The binder covers a patch of an MmcQ-like protein where strands carrying lysines and nonpolar side chains meet loops rich in aromatic rings and the end of a helix. It is a minibinder of 75 residues, and it starts with its first helix lying across this patch.

Target sequence: MTPQELRAFCLNFNASTEEFPFGPEASVFKVLGKMFALSTLGATPLTVNLKCDPDDAVRLREEHPAIVPGWHMNKRHWNTVTVAELPAPMVRELVEDSYDLVVAGLPKAQRLRLDRP

Starting binder sequence: SKYYLTESELENYLDEIRYAFGKNNEEEAYKLLKEVFEKTKPPYDKKAAEAYVKLAEKDPEKAIEELAKVIKAAQ

Structure prediction before any mutation:
């Protein structure tokens, strides 16, 4: 998965935005103001910080050297993923899981706006 | 309450502040601290914000822990 493919995938989620609060090198992907992914897209190797269920995070780190406690993040709830070291479908699933976790934490009114009931 | 962040909103601010501390981005750290204070315990206490930033130079997790305690106590 290329940096451009990762960026495009993150932006394709409903209400996803890209912001640069920490400078132009770090892309922060947000849903309704809440961060679900952070990546220095120009860095080598390409990494992405993703939110994860704490129990799943422990299991994923044990199974995959590419998945480590989130750099500069709450290490209970965030992983750093080295993108090239995992299958692209798995990276997409991890990004989607992060987005879904953040959406699940939104107030009900905001979740309903995303679902368009 | 007029001055309140939900647990989810506070966690998001703390995630962003933690990242700003880790990257030594003081400008963004001060901006986020001001937003948190204005939403939870106005008026903005600039001296307290400076103390959190200085603490974060040595121990960013301690700075986050202390900030979280203060904001939760104010709510």
């Amino acid at each position: 998965m290329t940096p451009q493919e990762l960026r495009a995938f993150c932006l394709n989620f409903n209400a996803s935005t890209e912001e640069f609060p920490f400078g132009p090198e770090a892309s922060v992907f947000k849903v309704l103001g809440k961060m679900f992914a952070l990546s220095t897209l120009g860095a080598t190797p390409l990494t992405v910080n993703l939110k994860c269920d704490p129990d799943d995070a422990v299991r994923l780190r044990e199974e995959h050297p590419a998945i480590v406690p989130g750099w500069h993040m709450n290490k209970r709830h965030w992983n750093t993923v080295t993108v090239a070291e995992l299958p692209a479908p798995m990276v997409r699933e991890l990004v989607e899981d992060s987005y879904d976790l953040v959406v699940a934490g939104l107030p009900k009114a905001q979740r309903l706006r995303l679902d368009r009931p | 309450s007029k001055y309140y962040l939900t647990e989810s909103e506070l966690e998001n601010y703390l995630d962003e502040i933690r990242y700003a501390f880790g990257k030594n981005n003081e400008e963004e750290a001060y901006k986020l601290l001001k937003e948190v204070f204005e939403k939870t315990k106005p008026p903005y206490d600039k001296k307290a914000a400076e103390a959190y930033v200085k603490l974060a130079e040595k121990d960013p997790e301690k700075a986050i822990e202390e900030l979280a305690k203060v904001i939760k106590a104010a709510q």

All structures and binding effects described here are computed predictions, not experimental measurements. Each trial alters the template, meaning the best design so far, and its mutations are carried forward only if they improve on it.

## Trial 1: D15R

Asp15, in the binder's first helix, rests against target Trp78 and hydrogen-bonds to it. Does D15R raise, lower or preserve binding?

Result: It lowers predicted binding sharply. The variant has no reliable placement on the target. A long, positive arginine probably cannot reproduce the short aspartate's fit against the tryptophan.

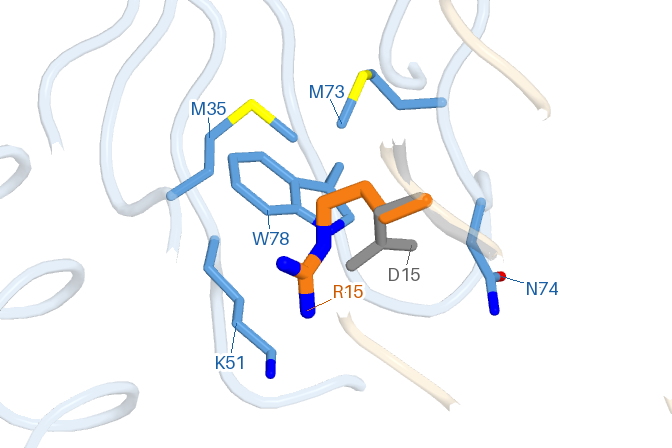
D15R overlaid on the template's pose near target Asn74 and Trp78, with the old side chain gray, the new one orange and target residues blue. In every panel, a dashed line is a polar contact in that particular model; only those that persist from model to model count as bonds in the text.

## Trial 2: E16M

Binder Glu16, next along the helix, forms a salt bridge with target Lys30. How does E16M change binding?

Result: It boosts predicted binding, and E16M enters the template. Met16 trades the salt bridge for contact with target Met35. Binder Glu9 gains a salt bridge to target Lys34 and binder Ser8 settles against target Gly105, while hydrogen bonds to the target backbone at Gly33 and Phe22 disappear. A flexible, nonpolar side chain may suit the spot beside Met35 better than a charged one.

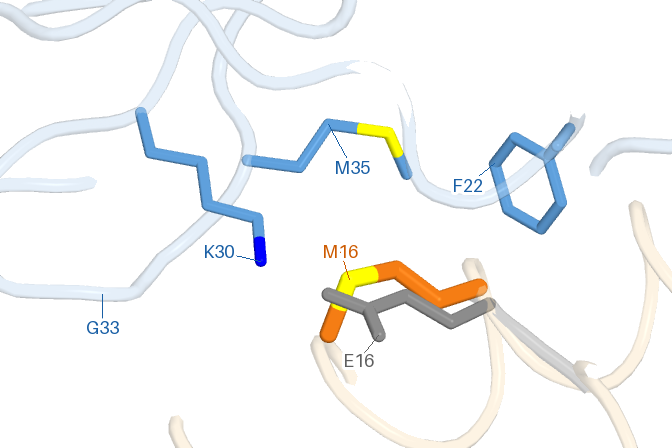
E16M with target Phe22, Lys30 and Met35.

## Trial 3: E28D

Glu28, in the binder's second helix, lies against the target loop residues Pro21 and Phe22. In which direction, if any, does E28D move binding?

Result: Downward, with predicted binding deteriorating greatly. Asp28 keeps Phe22, which binder Leu32 now also meets, but loses Pro21. Aspartate has the same charge and one carbon less, so reach probably matters here.

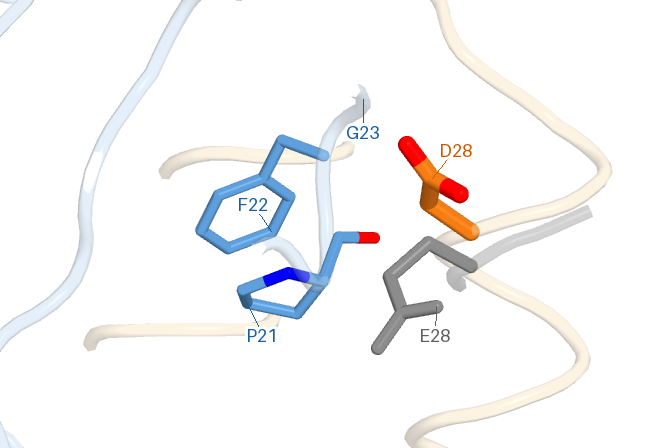
E28D beside target Pro21, Phe22 and Gly23.

## Trial 4: E28K

E28K reverses the charge of the same binder glutamate, next to target Pro21 and Phe22. Does it raise, lower or preserve binding?

Result: It lowers modelled binding a great deal. Lys28 touches both residues, and binder Met16 also reaches Pro21, so the contacts do not explain the loss. The negative charge may matter as well as the length.

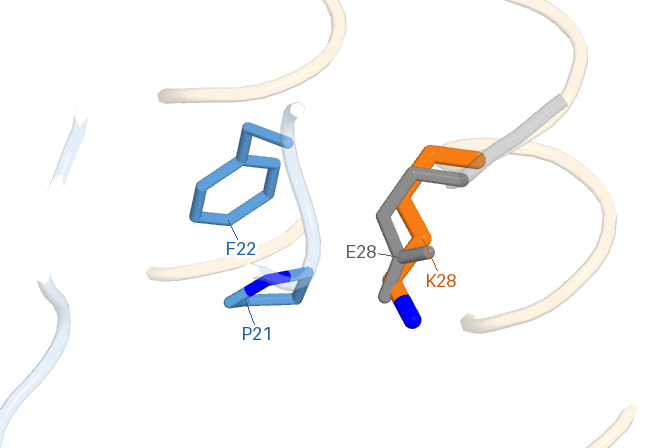
E28K beside target Pro21 and Phe22.

## Trial 5: E28V

E28V puts a short, branched, nonpolar side chain where binder Glu28 meets target Pro21 and Phe22. How does this change binding?

Result: It severely erodes predicted binding. Valine keeps the same partners, leaving the cause unclear. The missing charge or valine's low preference for helices could contribute.

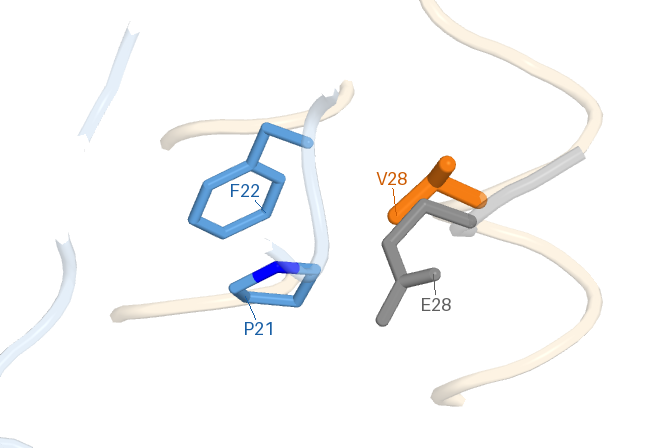
E28V with target Pro21 and Phe22.

## Trial 6: R18E

Arg18, in the binder's first helix, lies along the target loop at His72, Met73 and Asn74. Which way, if any, does R18E move binding?

Result: Downward, by a wide margin in the prediction. Glu18 retains His72 and Met73 but not Asn74, while binder Asp15 gains a hydrogen bond to target His77. This loop may favor arginine's length, its positive charge or both.

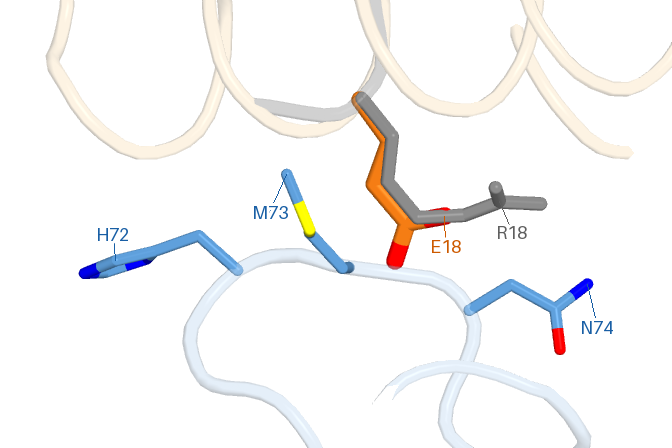
R18E against target His72, Met73 and Asn74.

## Trial 7: R18M+K23F

Binder Arg18 spans target His72 to Asn74, while binder Lys23, at the end of the first helix, only grazes His72. Does R18M+K23F raise, lower or preserve binding?

Result: It lowers computed binding steeply, and no dependable bound arrangement emerges. Exchanging these positive residues for nonpolar ones may suit the loop poorly, but their separate effects cannot be told apart.

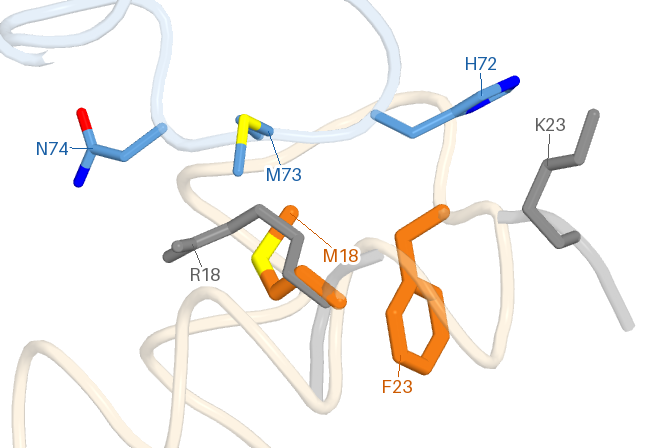
R18M+K23F with target His72, Met73 and Asn74.

## Trial 8: N12Y

Asn12, in the binder's first helix, touches the target strand at Lys34 and Met35 and hydrogen-bonds to the Met35 backbone. How does N12Y change binding?

Result: It erodes predicted binding. Tyr12 contacts target Lys30 and Lys34, hydrogen-bonding to Lys30 instead of the backbone. Binder Met16 gains target Pro21, but binder Ser8 and Glu9 lose their respective contacts with target Gly105 and Lys34, salt bridge included. The bulky ring probably shifts this end of the helix.

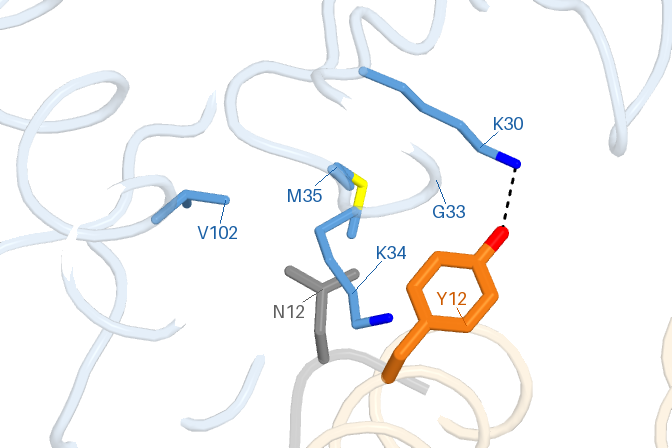
N12Y among target Lys30, Lys34 and Met35.

## Trial 9: E28R

E28R offers target Pro21 and Phe22 a long hydrogen-bond donor in place of binder Glu28. In which direction, if any, does binding move?

Result: Downward, and the predicted decline is large. Arg28 keeps both partners and hydrogen-bonds to the Pro21 backbone, as binder Asn25 now does to that of Phe22. However, binder Arg18 loses target His72 and Met73. Like lysine and valine, arginine removes a negative charge that may be needed here.

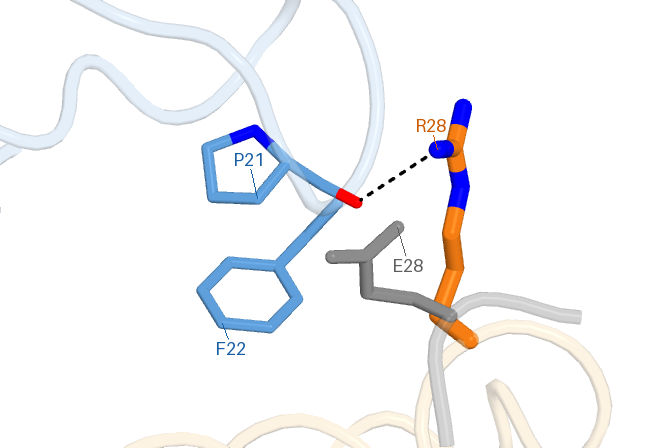
E28R beside target Pro21 and Phe22.

## Trial 10: Y19W

Tyr19, in the binder's first helix, nestles among target Phe22, Leu38, His72 and Met73, and its backbone hydrogen-bonds to that of His72. Does Y19W raise, lower or preserve binding?

Result: It lowers predicted binding greatly. Trp19 loses Met73 but keeps the rest, and binder Asp15 gains a hydrogen bond to the backbone of target Asn74. The site appears to match tyrosine's shape better than the larger double ring.

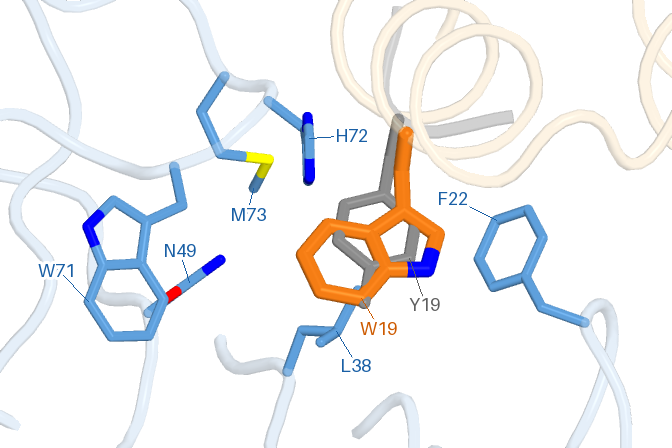
Y19W among target Phe22, Leu38, His72 and Met73.

## Trial 11: E9V

Glu9, early in the binder's first helix, touches target Lys34 and Pro107 and forms a salt bridge with the lysine. How does E9V change binding?

Result: It erodes modelled binding heavily. Val9 still touches both residues but cannot form the salt bridge, which suggests that charge pairing is much of this position's value.

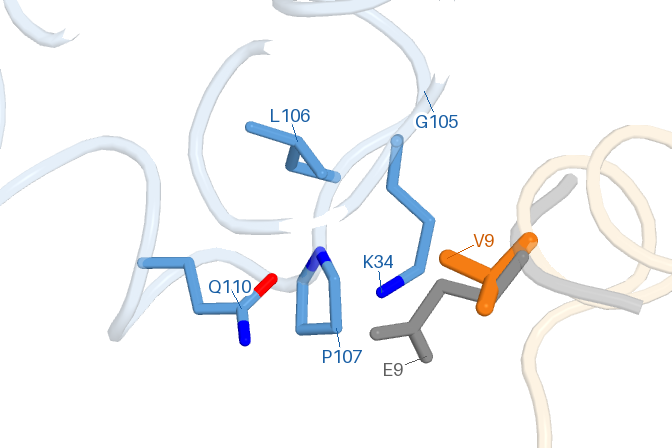
E9V near target Lys34 and Pro107.

## Trial 12: L32N

Leu32, in the binder's second helix, makes only glancing contact with target Phe22. Which way, if any, does L32N move binding?

Result: Downward, as predicted binding deteriorates. Asn32 meets Phe22 and hydrogen-bonds to the backbone of target Pro21. Binder Tyr13, Asp15 and Met16 also gain contacts, but binder Glu28 loses Pro21. That loss, or the cost of partly burying a polar amide, may outweigh the gains.

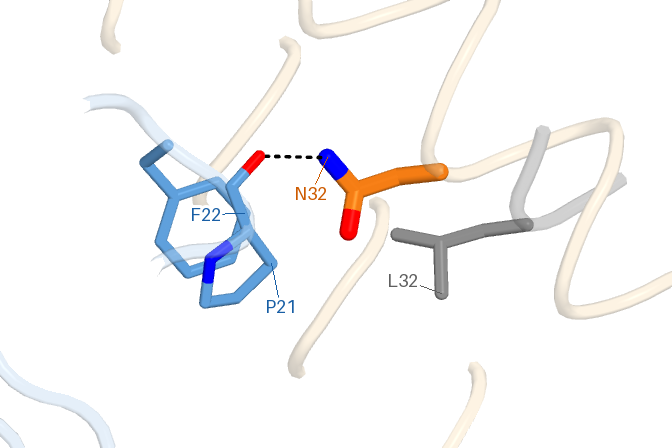
L32N beside target Pro21 and Phe22.

## Trial 13: E11A+K23T

In the binder's first helix, Glu11 just brushes target Asn74, and Lys23 does the same with target His72. Does E11A+K23T raise, lower or preserve binding?

Result: It raises predicted binding, and both mutations join E16M in the template. Ala11 makes no lasting target contact, while Thr23 rests on His72. Binder Tyr13 gains target Lys34, and binder Asn25 gains target Phe22. Trimming long, charged side chains at the rim may let the helix seat better, though neither mutation can be credited alone.

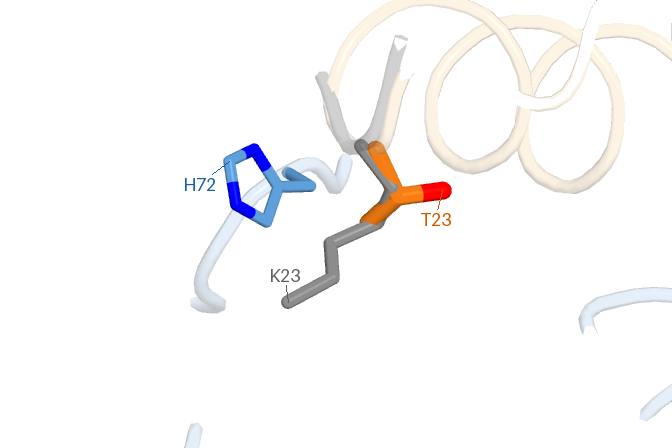
K23T beside target His72.

## Trial 14: S8N+E28D

Binder Ser8, near the start of the first helix, touches target Gly105, and binder Glu28 still lies against target Pro21 and Phe22. How does S8N+E28D change binding?

Result: It sharply erodes computed binding. Both new residues keep those partners, while Phe22 gains binder Leu32 and loses binder Asn25. These contacts explain little. E28D was costly alone and may be responsible again, but the effect of S8N is unknown.

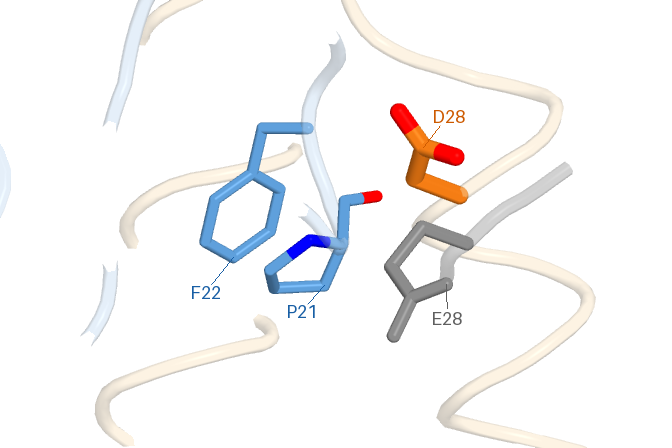
E28D with target Pro21 and Phe22.

## Trial 15: Y19N

Y19N substitutes a small amide for the ring of binder Tyr19, which sits among target Phe22, Leu38, His72 and Met73. In which direction, if any, does binding move?

Result: Steeply downward in the prediction, with no trustworthy position for the binder. Asparagine is probably too small and polar to fill this largely nonpolar site.

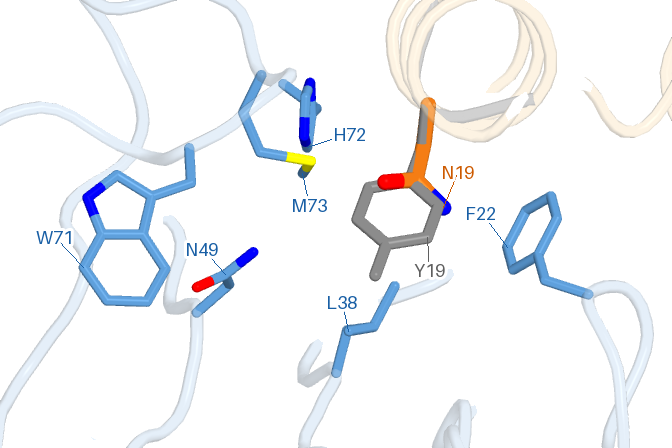
Y19N overlaid on the template's pose among target Phe22, Leu38, His72 and Met73.

## Trial 16: N12E+A20V

Binder Asn12 touches target Lys34 and hydrogen-bonds to the backbone of target Met35. Farther along the same helix, Ala20 sits against target Phe22. Does N12E+A20V raise, lower or preserve binding?

Result: It lowers predicted binding drastically, leaving the bound structure uncertain. Glutamate may break the backbone hydrogen bond, or valine may crowd Phe22, but neither is tested alone.

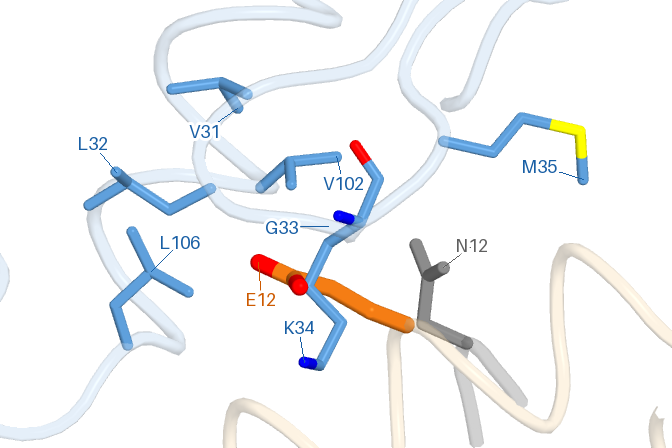
N12E overlaid on the template's pose near target Gly33, Lys34 and Met35.

## Trial 17: D15A+M16R

Binder Asp15 now hydrogen-bonds to both target Trp78 and the backbone of target Asn74, while binder Met16 leans on target Met35. How does D15A+M16R change binding?

Result: It erodes modelled binding severely, and no convincing complex emerges. Alanine cannot make side-chain hydrogen bonds, and arginine brings positive charge near target Lys30. Either or both could be responsible.

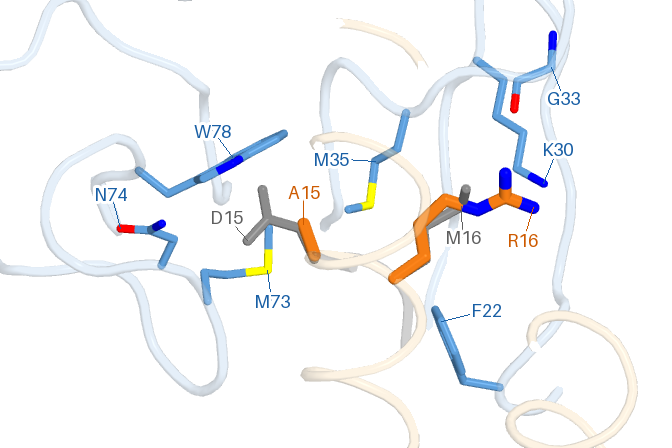
D15A+M16R overlaid on the template's pose near target Lys30, Met35, Asn74 and Trp78.

## Trial 18: Y19M+A20R

Binder Tyr19 and Ala20 both touch target Phe22, and the tyrosine also reaches target Leu38, His72 and Met73. Which way, if any, does Y19M+A20R move binding?

Result: Downward, with a large predicted loss and no reliable placement. Losing the ring, forcing arginine into alanine's small space, or both may spoil the fit around Phe22.

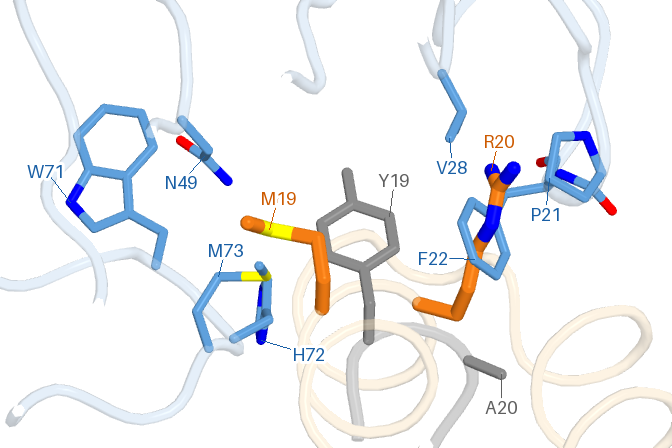
Y19M+A20R overlaid on the template's pose near target Pro21, Phe22, His72 and Met73.

## The best design

The best design carries E11A+E16M+K23T. It is predicted to bind far better than the starting binder, and its interface is modelled with confidence.

Final binder sequence: SKYYLTESELANYLDMIRYAFGTNNEEEAYKLLKEVFEKTKPPYDKKAAEAYVKLAEKDPEKAIEELAKVIKAAQ

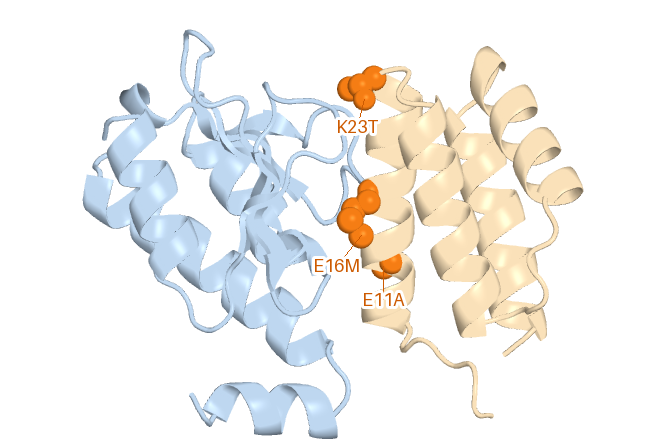
The whole final complex, with the target pale blue, the binder pale orange and the side chains of E11A+E16M+K23T as orange spheres.

## What this target wants

The predictions favor a first helix with Tyr19 among target Phe22, Leu38, His72 and Met73, and a nonpolar Met16 against target Met35. Around these they favor specific polar partners: binder Glu9 for target Lys34, binder Asn12 for the backbone of target Met35, and binder Asp15 for target Trp78 and the Asn74 backbone. They also prefer binder Arg18 along the target's His72 loop, and binder Glu28 and Leu32 by the target's Phe22 loop. At the rim, the binder's smaller Ala11 and Thr23 are favored as a pair.

The predictions argue against reversing the charge at binder positions 15, 18 or 28, placing valine at 9 or 28, shortening Glu28, putting a bulky ring at 12, or making Tyr19 larger or smaller. Keeping binder Ala20 small looks prudent, although larger residues there are tested only alongside other mutations. Extra contacts alone are a poor guide, since several variants gain hydrogen bonds and are still predicted to bind less well.